# Side-chain preferences of a nanobody designed against a Deinococcus DUF4440 protein

The nanobody covered a surface of the DUF4440 domain-containing protein from Deinococcus where strands, helices and loops came together. Aromatic and aliphatic side chains made much of this surface hydrophobic, while polar residues and exposed backbone offered partners for hydrogen bonds. All structures and effects on binding described here were predicted by computation, and none was measured.

Target sequence: MTAASGAPLSDLDEVLTLDDLWNAAYHLRDPQRMAGVLADDWMAFFPDGTVVFKADLLEGMMRNDPSALVFERHASRVYGDAAITRGTLYADGQRVQSFFRVFARRAGVWQAVSVQVVP

Starting nanobody sequence: QVQLVESGGGLVQPGGSLRLSCAASGFTFNVYSMYWVRQPPGKGLEWVSGIGIKGNWKIYADSVEGRFTIIRDNDKKMVYLQMTSLKTEDTAVYYCAKGNGPYFFLGLDYEGQGTQVTVSS

Predicted complex (target, then binder):
């Protein structure tokens, strides 16, 4: 992949693309799109101590939620083969949760690998 | 089949209090986040509050925060909404909803009939 100027996408550009695709899959409540975004060993950590794996997340997704979702990204940084983003989810204009997402580069490919959900 | 039965609504004056109840059956209650949503007259559904599986993570719409408290009892498979300082704007049919596991806003199941809350002088 190359940028509009012909230069390769930076690591940050690739991470932010994955972060945006994650948000889009969440917004659409589309388990097929979500499956394409998350690494097979992805896991999520919830404030109540619950840990969830990719298959469990996908099984629960349903397109019957009436809430309009909006995501706001606040921070991002690349640390070699690891990267983080931090964002906030709003539902119908109300703040719901923040999250800290983790990405890893494996064999030259960036993947979404984890999230800590924050109240 | 998932069943959610709401009760406890009624007519109250502004500043009054009510406690809504939701009896849940037909699913493994303690692994799902739970919600209250409401439908004000002539408007669509809007979420009011949500509660995580252990009952210690709670979310509230800005319009009700500080006035409403969501509570769950996993042993009895019950969700409650304690409402105080009620305003006329809180008038709505209130529905209990089951989430999609421990997460918020990835799907809701709200098959109940709801319970009417009317706040008026």
């Amino acid at each position: 992949m190359t940028a509009a100027s012909g230069a390769p996408l930076s690591d940050l550009d690739e991470v932010l693309t994955l972060d945006d695709l994650w948000n889009a899959a969440y917004h659409l409540r589309d388990p097929q799109r979500m499956a394409g975004v998350l690494a097979d060993d992805w896991m999520a950590f919830f404030p109540d101590g619950t840990v969830v794996f990719k298959a469990d997340l996908l099984e629960g997704m349903m397109r019957n939620d009436p809430s309009a979702l909006v995501f706001e990204r606040h921070a991002s940084r690349v640390y070699g083969d690891a990267a983080i983003t931090r964002g906030t989810l709003y539902a119908d204009g109300q703040r719901v949760q923040s999250f800290f997402r983790v990405f890893a580069r494996r064999a030259g490919v960036w993947q979404a690998v984890s999230v800590q959900v924050v109240p | 089949q998932v069943q959610l039965v709401e009760s406890g609504g009624g007519l109250v004056q502004p500043g009054g209090s009510l406690r809504l109840s939701c009896a849940a059956s037909g699913f493994t209650f303690n692994v799902y986040s739970m919600y209250w949503v409401r439908q004000p007259p002539g408007k669509g559904l809007e979420w009011v509050s949500g509660i995580g599986i252990k009952g210690n993570w709670k979310i509230y719409a800005d319009s009700v925060e500080g006035r409403f408290t969501i509570i769950r009892d996993n042993d009895k498979k019950m969700v409650y909404l304690q409402m105080t300082s009620l305003k006329t704007e809180d008038t709505a049919v209130y529905y209990c909803a089951k989430g999609n596991g421990p997460y918020f806003f990835l799907g809701l199941d709200y098959e109940g009939q709801g319970t009417q809350v009317t706040v008026s002088s």

Residues were numbered sequentially along each chain, without an antibody numbering scheme. In the starting model, the binder's second complementarity-determining region (CDR2) lay against target residues Phe46 to Thr50 and reached Gln97, Val117 and Pro119. Its CDR3 spread over target Tyr26, Arg29, Phe46, Val52, much of the stretch from Leu57 to Leu69, Ala91 and Val96. Each mutant was made from, and compared with, the best design so far, termed the incumbent.

(1) The first mutant combined p.Trp57Tyr in CDR2 with p.Tyr103Phe in CDR3, and its predicted affinity was higher. Binder Tyr57 kept the tryptophan's packing against target Phe46, Pro47, Val117 and Pro119, and turned the contact with Gln97 into a hydrogen bond. Binder Phe103 gave up a hydrogen bond to the backbone of target Leu57 but lay against Trp42 and Ala44 as well as Phe46, Val52 and Leu57, surroundings that plausibly suited a ring without a hydroxyl. Binder Pro102 and Tyr110 lost touch with target Thr50 and Pro66, respectively. Neither mutation could be credited alone, and both were carried forward.

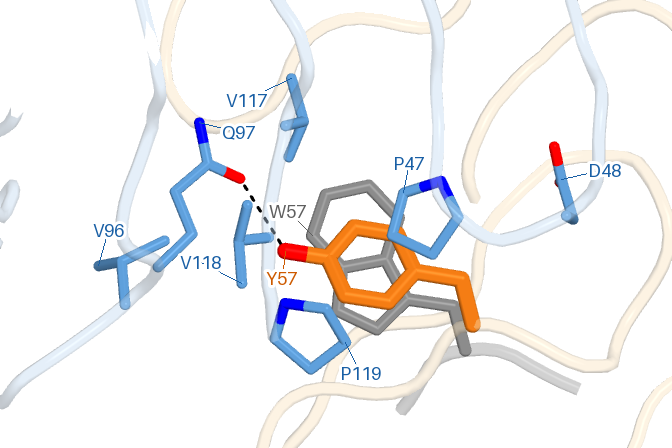
The site of p.Trp57Tyr, with the old side chain in gray, the new one in orange and target residues including Pro47, Gln97, Val117 and Pro119 in blue. The close-ups each come from a single predicted structure, whose polar contacts are dashed; a bond that most other predictions lack is treated as absent in the text.

(2) With p.Phe104Gly in CDR3, predicted affinity was much lower. The phenylalanine had rested against target Val96 while its backbone hydrogen-bonded to Tyr26, and the mutant could not be placed on the target with confidence. Glycine could in principle make the same backbone bond, so lost packing or a more flexible loop was the likelier cause.

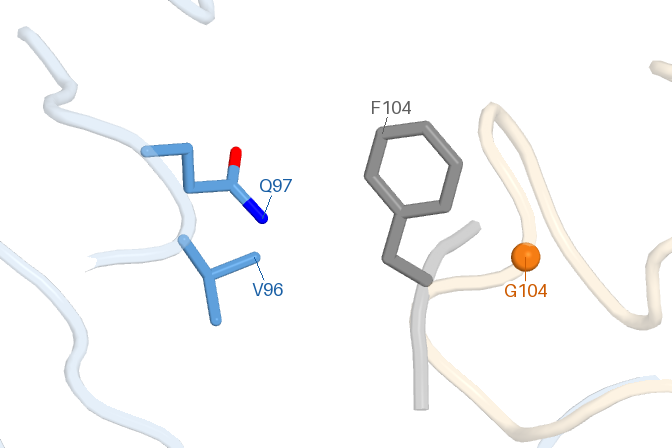
The site of p.Phe104Gly, with target Val96 and Gln97.

(3) Pairing p.Tyr57Ala with p.Phe104Leu gave a far lower predicted affinity. No reliable binding arrangement emerged. Alanine lacked both the ring that had covered the patch around target Pro47 and the hydroxyl suited to Gln97, while leucine offered Val96 a smaller, nonplanar surface. Either change could have been responsible.

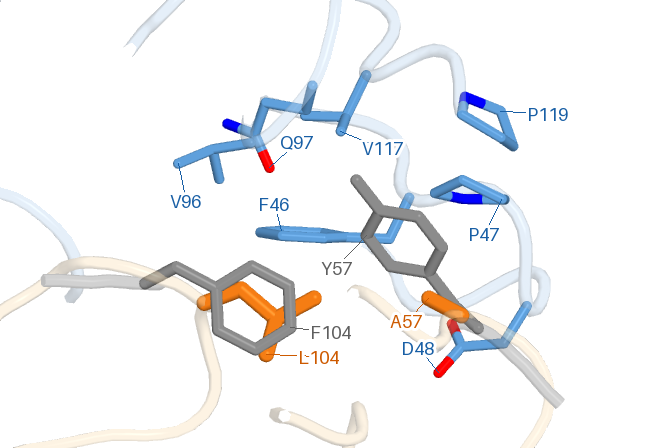
The p.Tyr57Ala and p.Phe104Leu mutant laid onto the incumbent's pose, with target Phe46, Pro47, Val96 and Gln97.

(4) The mutation p.Phe103Gly left predicted affinity much lower than the incumbent's. The ring had occupied a hydrophobic pocket formed by target Trp42, Ala44, Phe46, Val52 and Leu57, and without it the binder's position was uncertain. Emptying that pocket and loosening CDR3 probably removed an anchor of the interface.

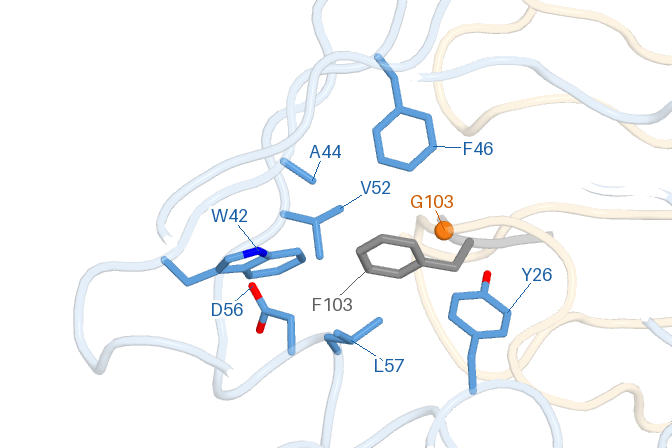
The site of p.Phe103Gly, with target Trp42, Ala44, Phe46, Val52 and Leu57.

(5) For p.Ile53Leu in CDR2, predicted affinity was higher, and the mutant became the incumbent. Isoleucine had packed against target Thr50, whereas leucine only grazed Asp48 and Thr50, and the backbone hydrogen bond from binder Gly107 to target Asp65 disappeared. The contacts therefore did not explain the gain. Moving the side-chain branch away from the backbone may have let CDR2 settle more easily.

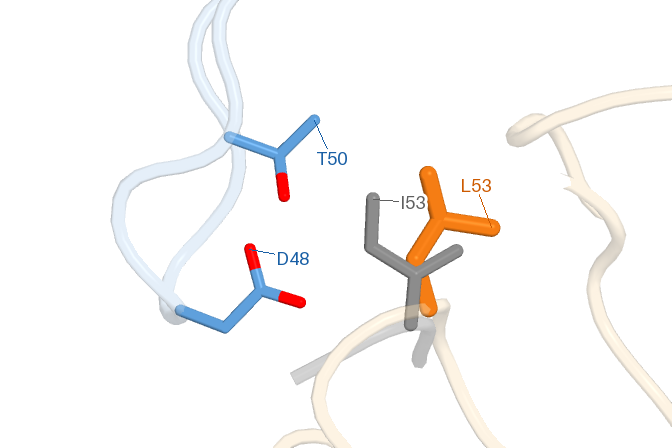
The site of p.Ile53Leu, with target Asp48 and Thr50.

(6) Introducing p.Phe105Trp into CDR3 made predicted affinity far lower. Phenylalanine had sat among target Ser67, Leu69, Ala91 and Val96, with its backbone hydrogen-bonded to Arg29. The mutant yielded no trustworthy complex, which suggested that this second hydrophobic pocket could not accommodate the larger indole.

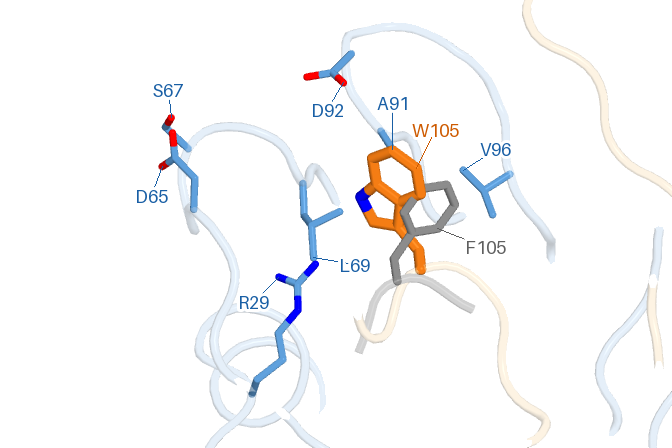
The site of p.Phe105Trp, with target Arg29, Ser67, Leu69, Ala91 and Val96.

(7) A mutant carrying p.Phe103Pro and p.Leu106Ile had much lower predicted affinity. Its placement was unresolved. In the incumbent, Phe103 had filled the pocket beside target Phe46, and binder Leu106 had packed against target Tyr26 and Met61 while pairing its backbone with that of Met62. Proline removed the aromatic ring and constrained the backbone, and isoleucine added bulk close to it, but their effects could not be separated.

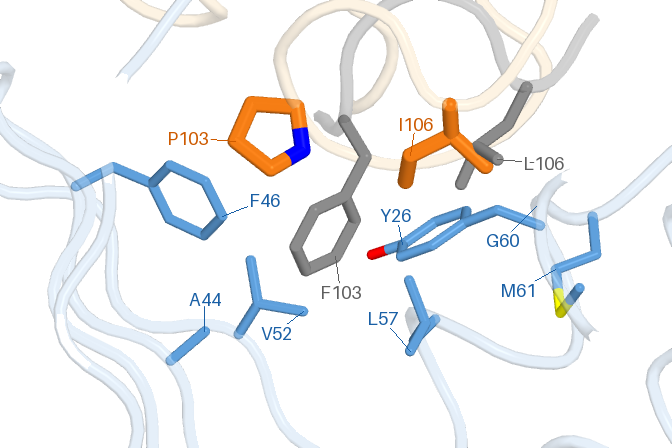
The sites of p.Phe103Pro and p.Leu106Ile, with target Tyr26, Phe46, Val52, Leu57 and Met61.

(8) When p.Asn56Gly in CDR2 accompanied p.Phe105Leu, predicted affinity was far lower. Glycine kept little of the asparagine's contact with target Asp48. Binder Leu105 retained the backbone bond to target Arg29 and the packing against Val96, but no longer reached Ser67, Leu69 or Ala91. Hydrogen bonds were also lost from binder Trp47 to target Ala91, and from binder Leu108 and Asp109 to target Asn64. An underfilled pocket was one plausible cause, although the glycine may have contributed.

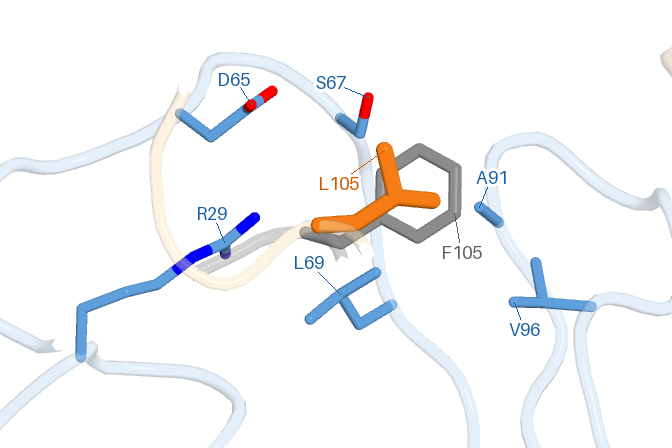
The site of p.Phe105Leu, with target Arg29, Ser67, Leu69, Ala91 and Val96.

(9) On its own, p.Leu106Ile resulted in much lower predicted affinity. The contacts gave no clear reason. Isoleucine preserved those with target Tyr26, Met61 and Met62 and added Leu57 and Gly60, while binder Leu53 gained a backbone hydrogen bond to target Asp48. Branching at the β-carbon may have strained the loop where it paired with the target backbone, at a cost that extra contacts did not repay.

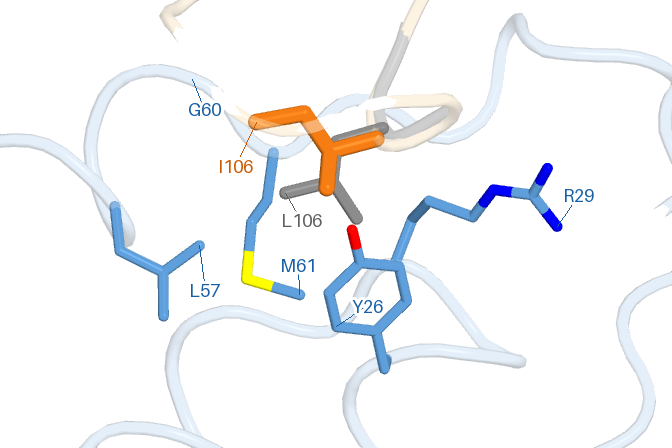
The site of p.Leu106Ile, with target Tyr26, Leu57, Gly60 and Met61.

(10) The p.Phe105Ile mutant was far lower in predicted affinity. It could not be positioned reliably. Isoleucine was hydrophobic, like the residue it replaced, but probably lacked the reach and flat shape with which phenylalanine had spanned target Ser67, Leu69, Ala91 and Val96.

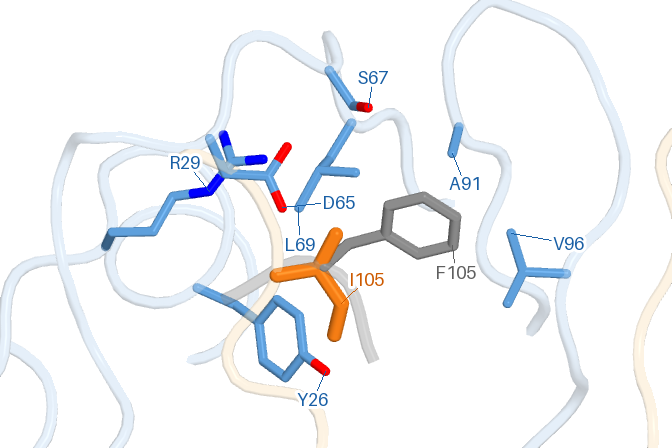
The p.Phe105Ile mutant laid onto the incumbent's pose, with target Arg29, Leu69, Ala91 and Val96.

(11) After p.Tyr57Asn, predicted affinity was lower. Tyrosine had covered target Phe46, Pro47, Val117 and Pro119 and hydrogen-bonded to Gln97, whereas asparagine merely brushed Pro47. Although able to form hydrogen bonds, the amide was apparently too short to reach Gln97 and too small to cover the nonpolar patch.

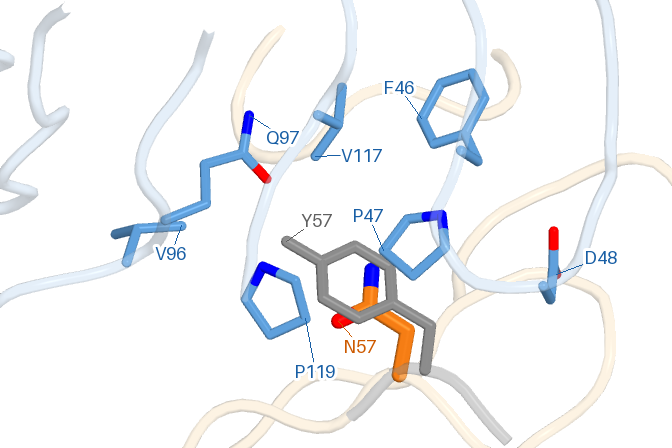
The site of p.Tyr57Asn, with target Phe46, Pro47, Gln97, Val117 and Pro119.

(12) Together, p.Asn100Ser and p.Asp109Arg, near opposite ends of CDR3, gave higher predicted affinity. Serine kept the packing against target Gly60 and Met62 and added a hydrogen bond to the Gly60 backbone. Arginine made only glancing contact with target Asn64, to which aspartate had been hydrogen-bonded. Binder Leu108 also lost its backbone bond to Asn64, and binder Phe105 its contact with target Ser67. The short serine may have placed a donor more favorably, but neither mutation was tested alone. Both passed into the new incumbent.

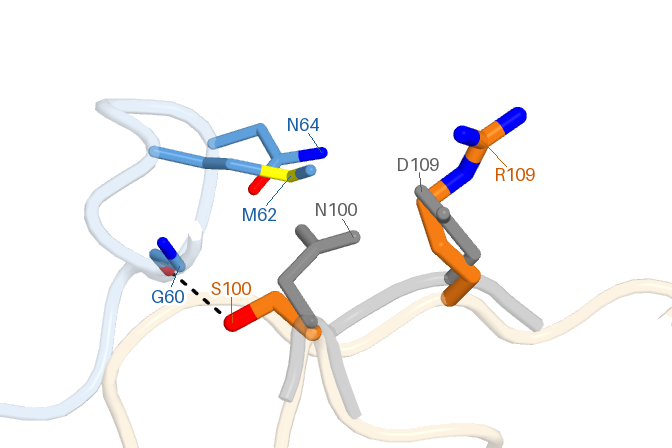
The sites of p.Asn100Ser and p.Asp109Arg, with target Gly60, Met62 and Asn64.

(13) With p.Phe105Thr, predicted affinity was much lower. The binder adopted a different pose, in which threonine touched target Leu57, and both the backbone bond to Arg29 and the packing against Leu69, Ala91 and Val96 were gone. A small, partly polar side chain seemed unable to hold the loop in its former pocket.

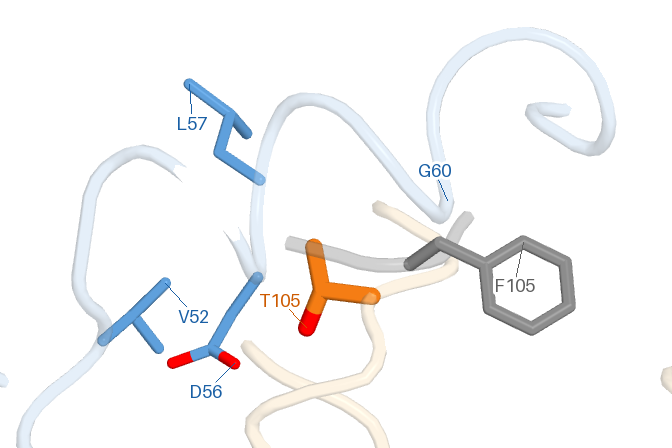
The incumbent laid onto the pose of the p.Phe105Thr mutant, with target Val52, Asp56, Leu57 and Gly60.

(14) Combining the reversion p.Ser100Asn with p.Leu106Ile led to far lower predicted affinity. The pose shifted, and asparagine found no stable partner in place of target Gly60 and Met62. Isoleucine lay against target Leu57, having lost leucine's packing against Tyr26, Gly60 and Met61 and its backbone pairing with Met62. The result agreed with that of p.Leu106Ile alone, and left the reversion's share unknown.

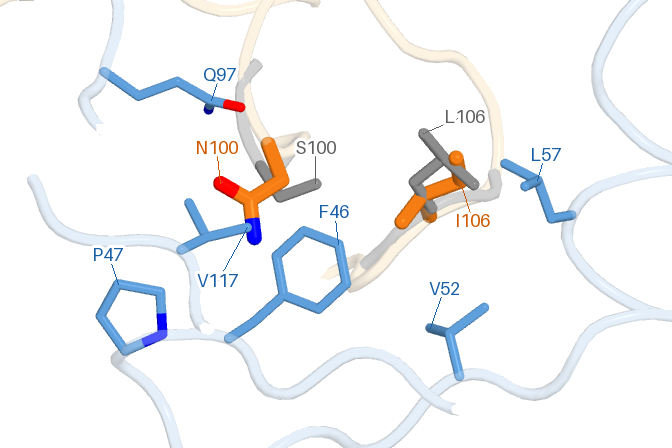
The incumbent laid onto the pose of the p.Ser100Asn and p.Leu106Ile mutant, with target Phe46, Pro47, Val52 and Leu57.

(15) The mutation p.Phe105Val produced a much lower predicted affinity. No dependable model of the complex was obtained. Valine was presumably too short to replace the ring among target Leu69, Ala91 and Val96, in keeping with the other small residues tried there.

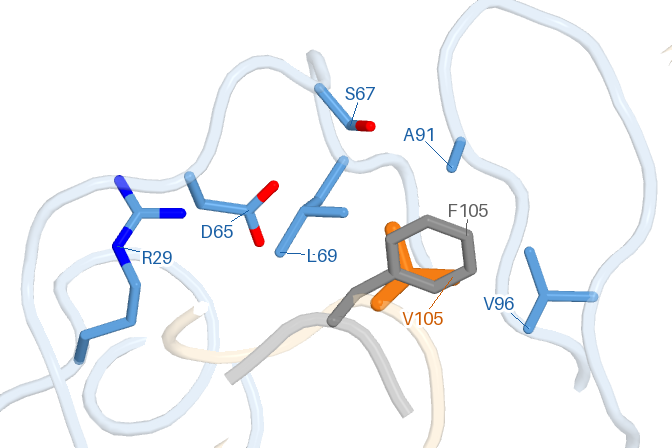
The site of p.Phe105Val, with target Arg29, Leu69, Ala91 and Val96.

(16) For p.Leu53Val, predicted affinity was far lower. The incumbent's leucine had made a backbone hydrogen bond to target Asp48. Valine instead packed against Thr50, as the original isoleucine had, and binder Phe105 regained contact with target Ser67. Both β-branched residues thus fared worse than leucine, suggesting that backbone geometry mattered more here than touching Thr50.

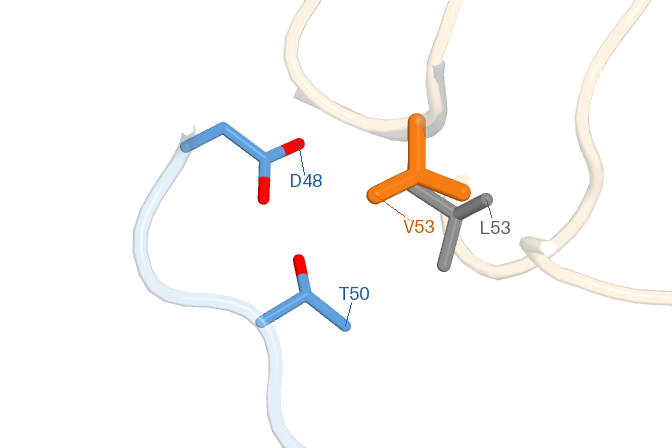
The site of p.Leu53Val, with target Asp48 and Thr50.

(17) Removing a hydroxyl through p.Tyr57Phe made predicted affinity much lower. The mutant had no convincing position on the target. Phenylalanine kept a ring suited to target Pro47, Val117 and Pro119 but could not reproduce the hydrogen bond to Gln97. That bond probably mattered, although its loss did not explain why phenylalanine cost more than asparagine had in an earlier incumbent.

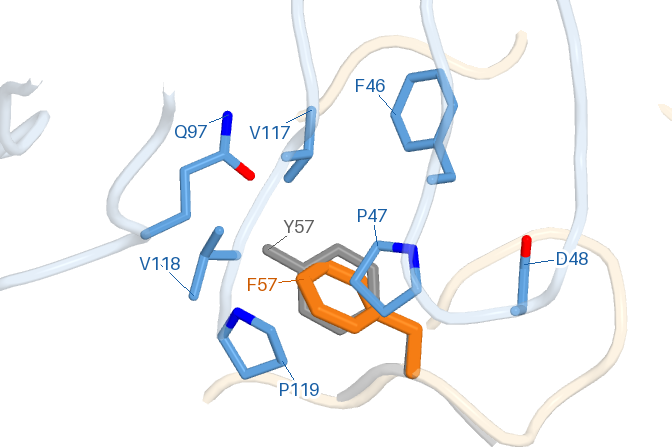
The p.Tyr57Phe mutant laid onto the incumbent's pose, with target Pro47, Gln97, Val117 and Pro119.

(18) The CDR2 pair p.Lys54Met and p.Tyr57Trp gave far lower predicted affinity. The binding mode was uncertain. Binder Lys54 had packed against target Asp48 and bonded to it through the backbone, and methionine removed a positive charge beside that acidic residue. Tryptophan lacked the hydroxyl suited to target Gln97, but had been accommodated in the starting design, so it could not be assigned the whole effect.

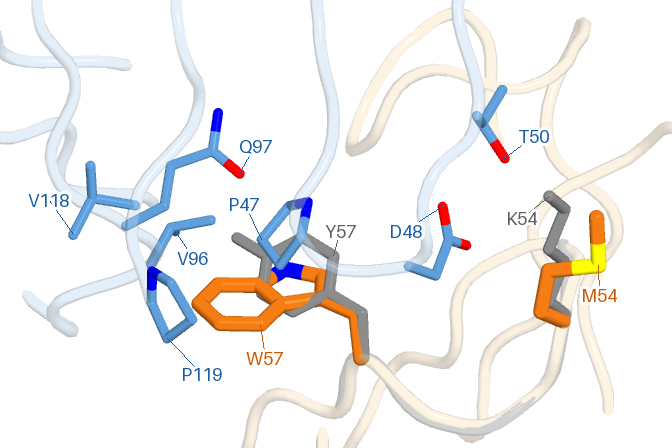
The p.Lys54Met and p.Tyr57Trp mutant laid onto the incumbent's pose, with target Pro47, Asp48, Gln97 and Pro119.

The best design overall was mutant 12, which carried p.Ile53Leu, p.Trp57Tyr, p.Asn100Ser, p.Tyr103Phe and p.Asp109Arg. Its predicted affinity was far higher than that of the starting nanobody, and its interface was modelled with confidence.

Final nanobody sequence: QVQLVESGGGLVQPGGSLRLSCAASGFTFNVYSMYWVRQPPGKGLEWVSGIGLKGNYKIYADSVEGRFTIIRDNDKKMVYLQMTSLKTEDTAVYYCAKGSGPFFFLGLRYEGQGTQVTVSS

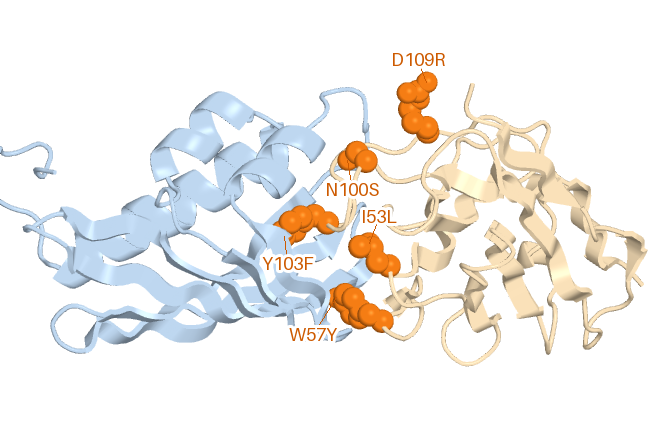
The whole final complex, with the target in pale blue, the binder in pale orange and the side chains that differ from the start as orange spheres.

The predictions favored a binder with a closely fitted hydrophobic run in CDR3. Binder Phe103 filled the pocket around target Trp42, Phe46 and Leu57, binder Phe104 rested on target Val96, and binder Phe105 lay among target Leu69, Ala91 and Val96. Leucine suited position 106, against target Tyr26 and Met61. The backbone of this loop hydrogen-bonded to target Tyr26, Arg29, Met62 and Asp65, so its shape probably mattered along with its hydrophobicity. Serine at binder position 100, bonded to target Gly60, was supported only in combination with arginine at 109.

In CDR2, the predictions favored tyrosine at position 57, with a ring for target Pro47, Val117 and Pro119 and a hydroxyl for Gln97, and leucine at 53 beside target Asp48. Binder Lys54 and Asn56 also met Asp48, but were never varied alone. The changes to avoid, on this computed evidence, were glycine at 103 or 104, larger or smaller residues at 105, β-branched residues at 53 or 106, and loss of the ring or hydroxyl at 57.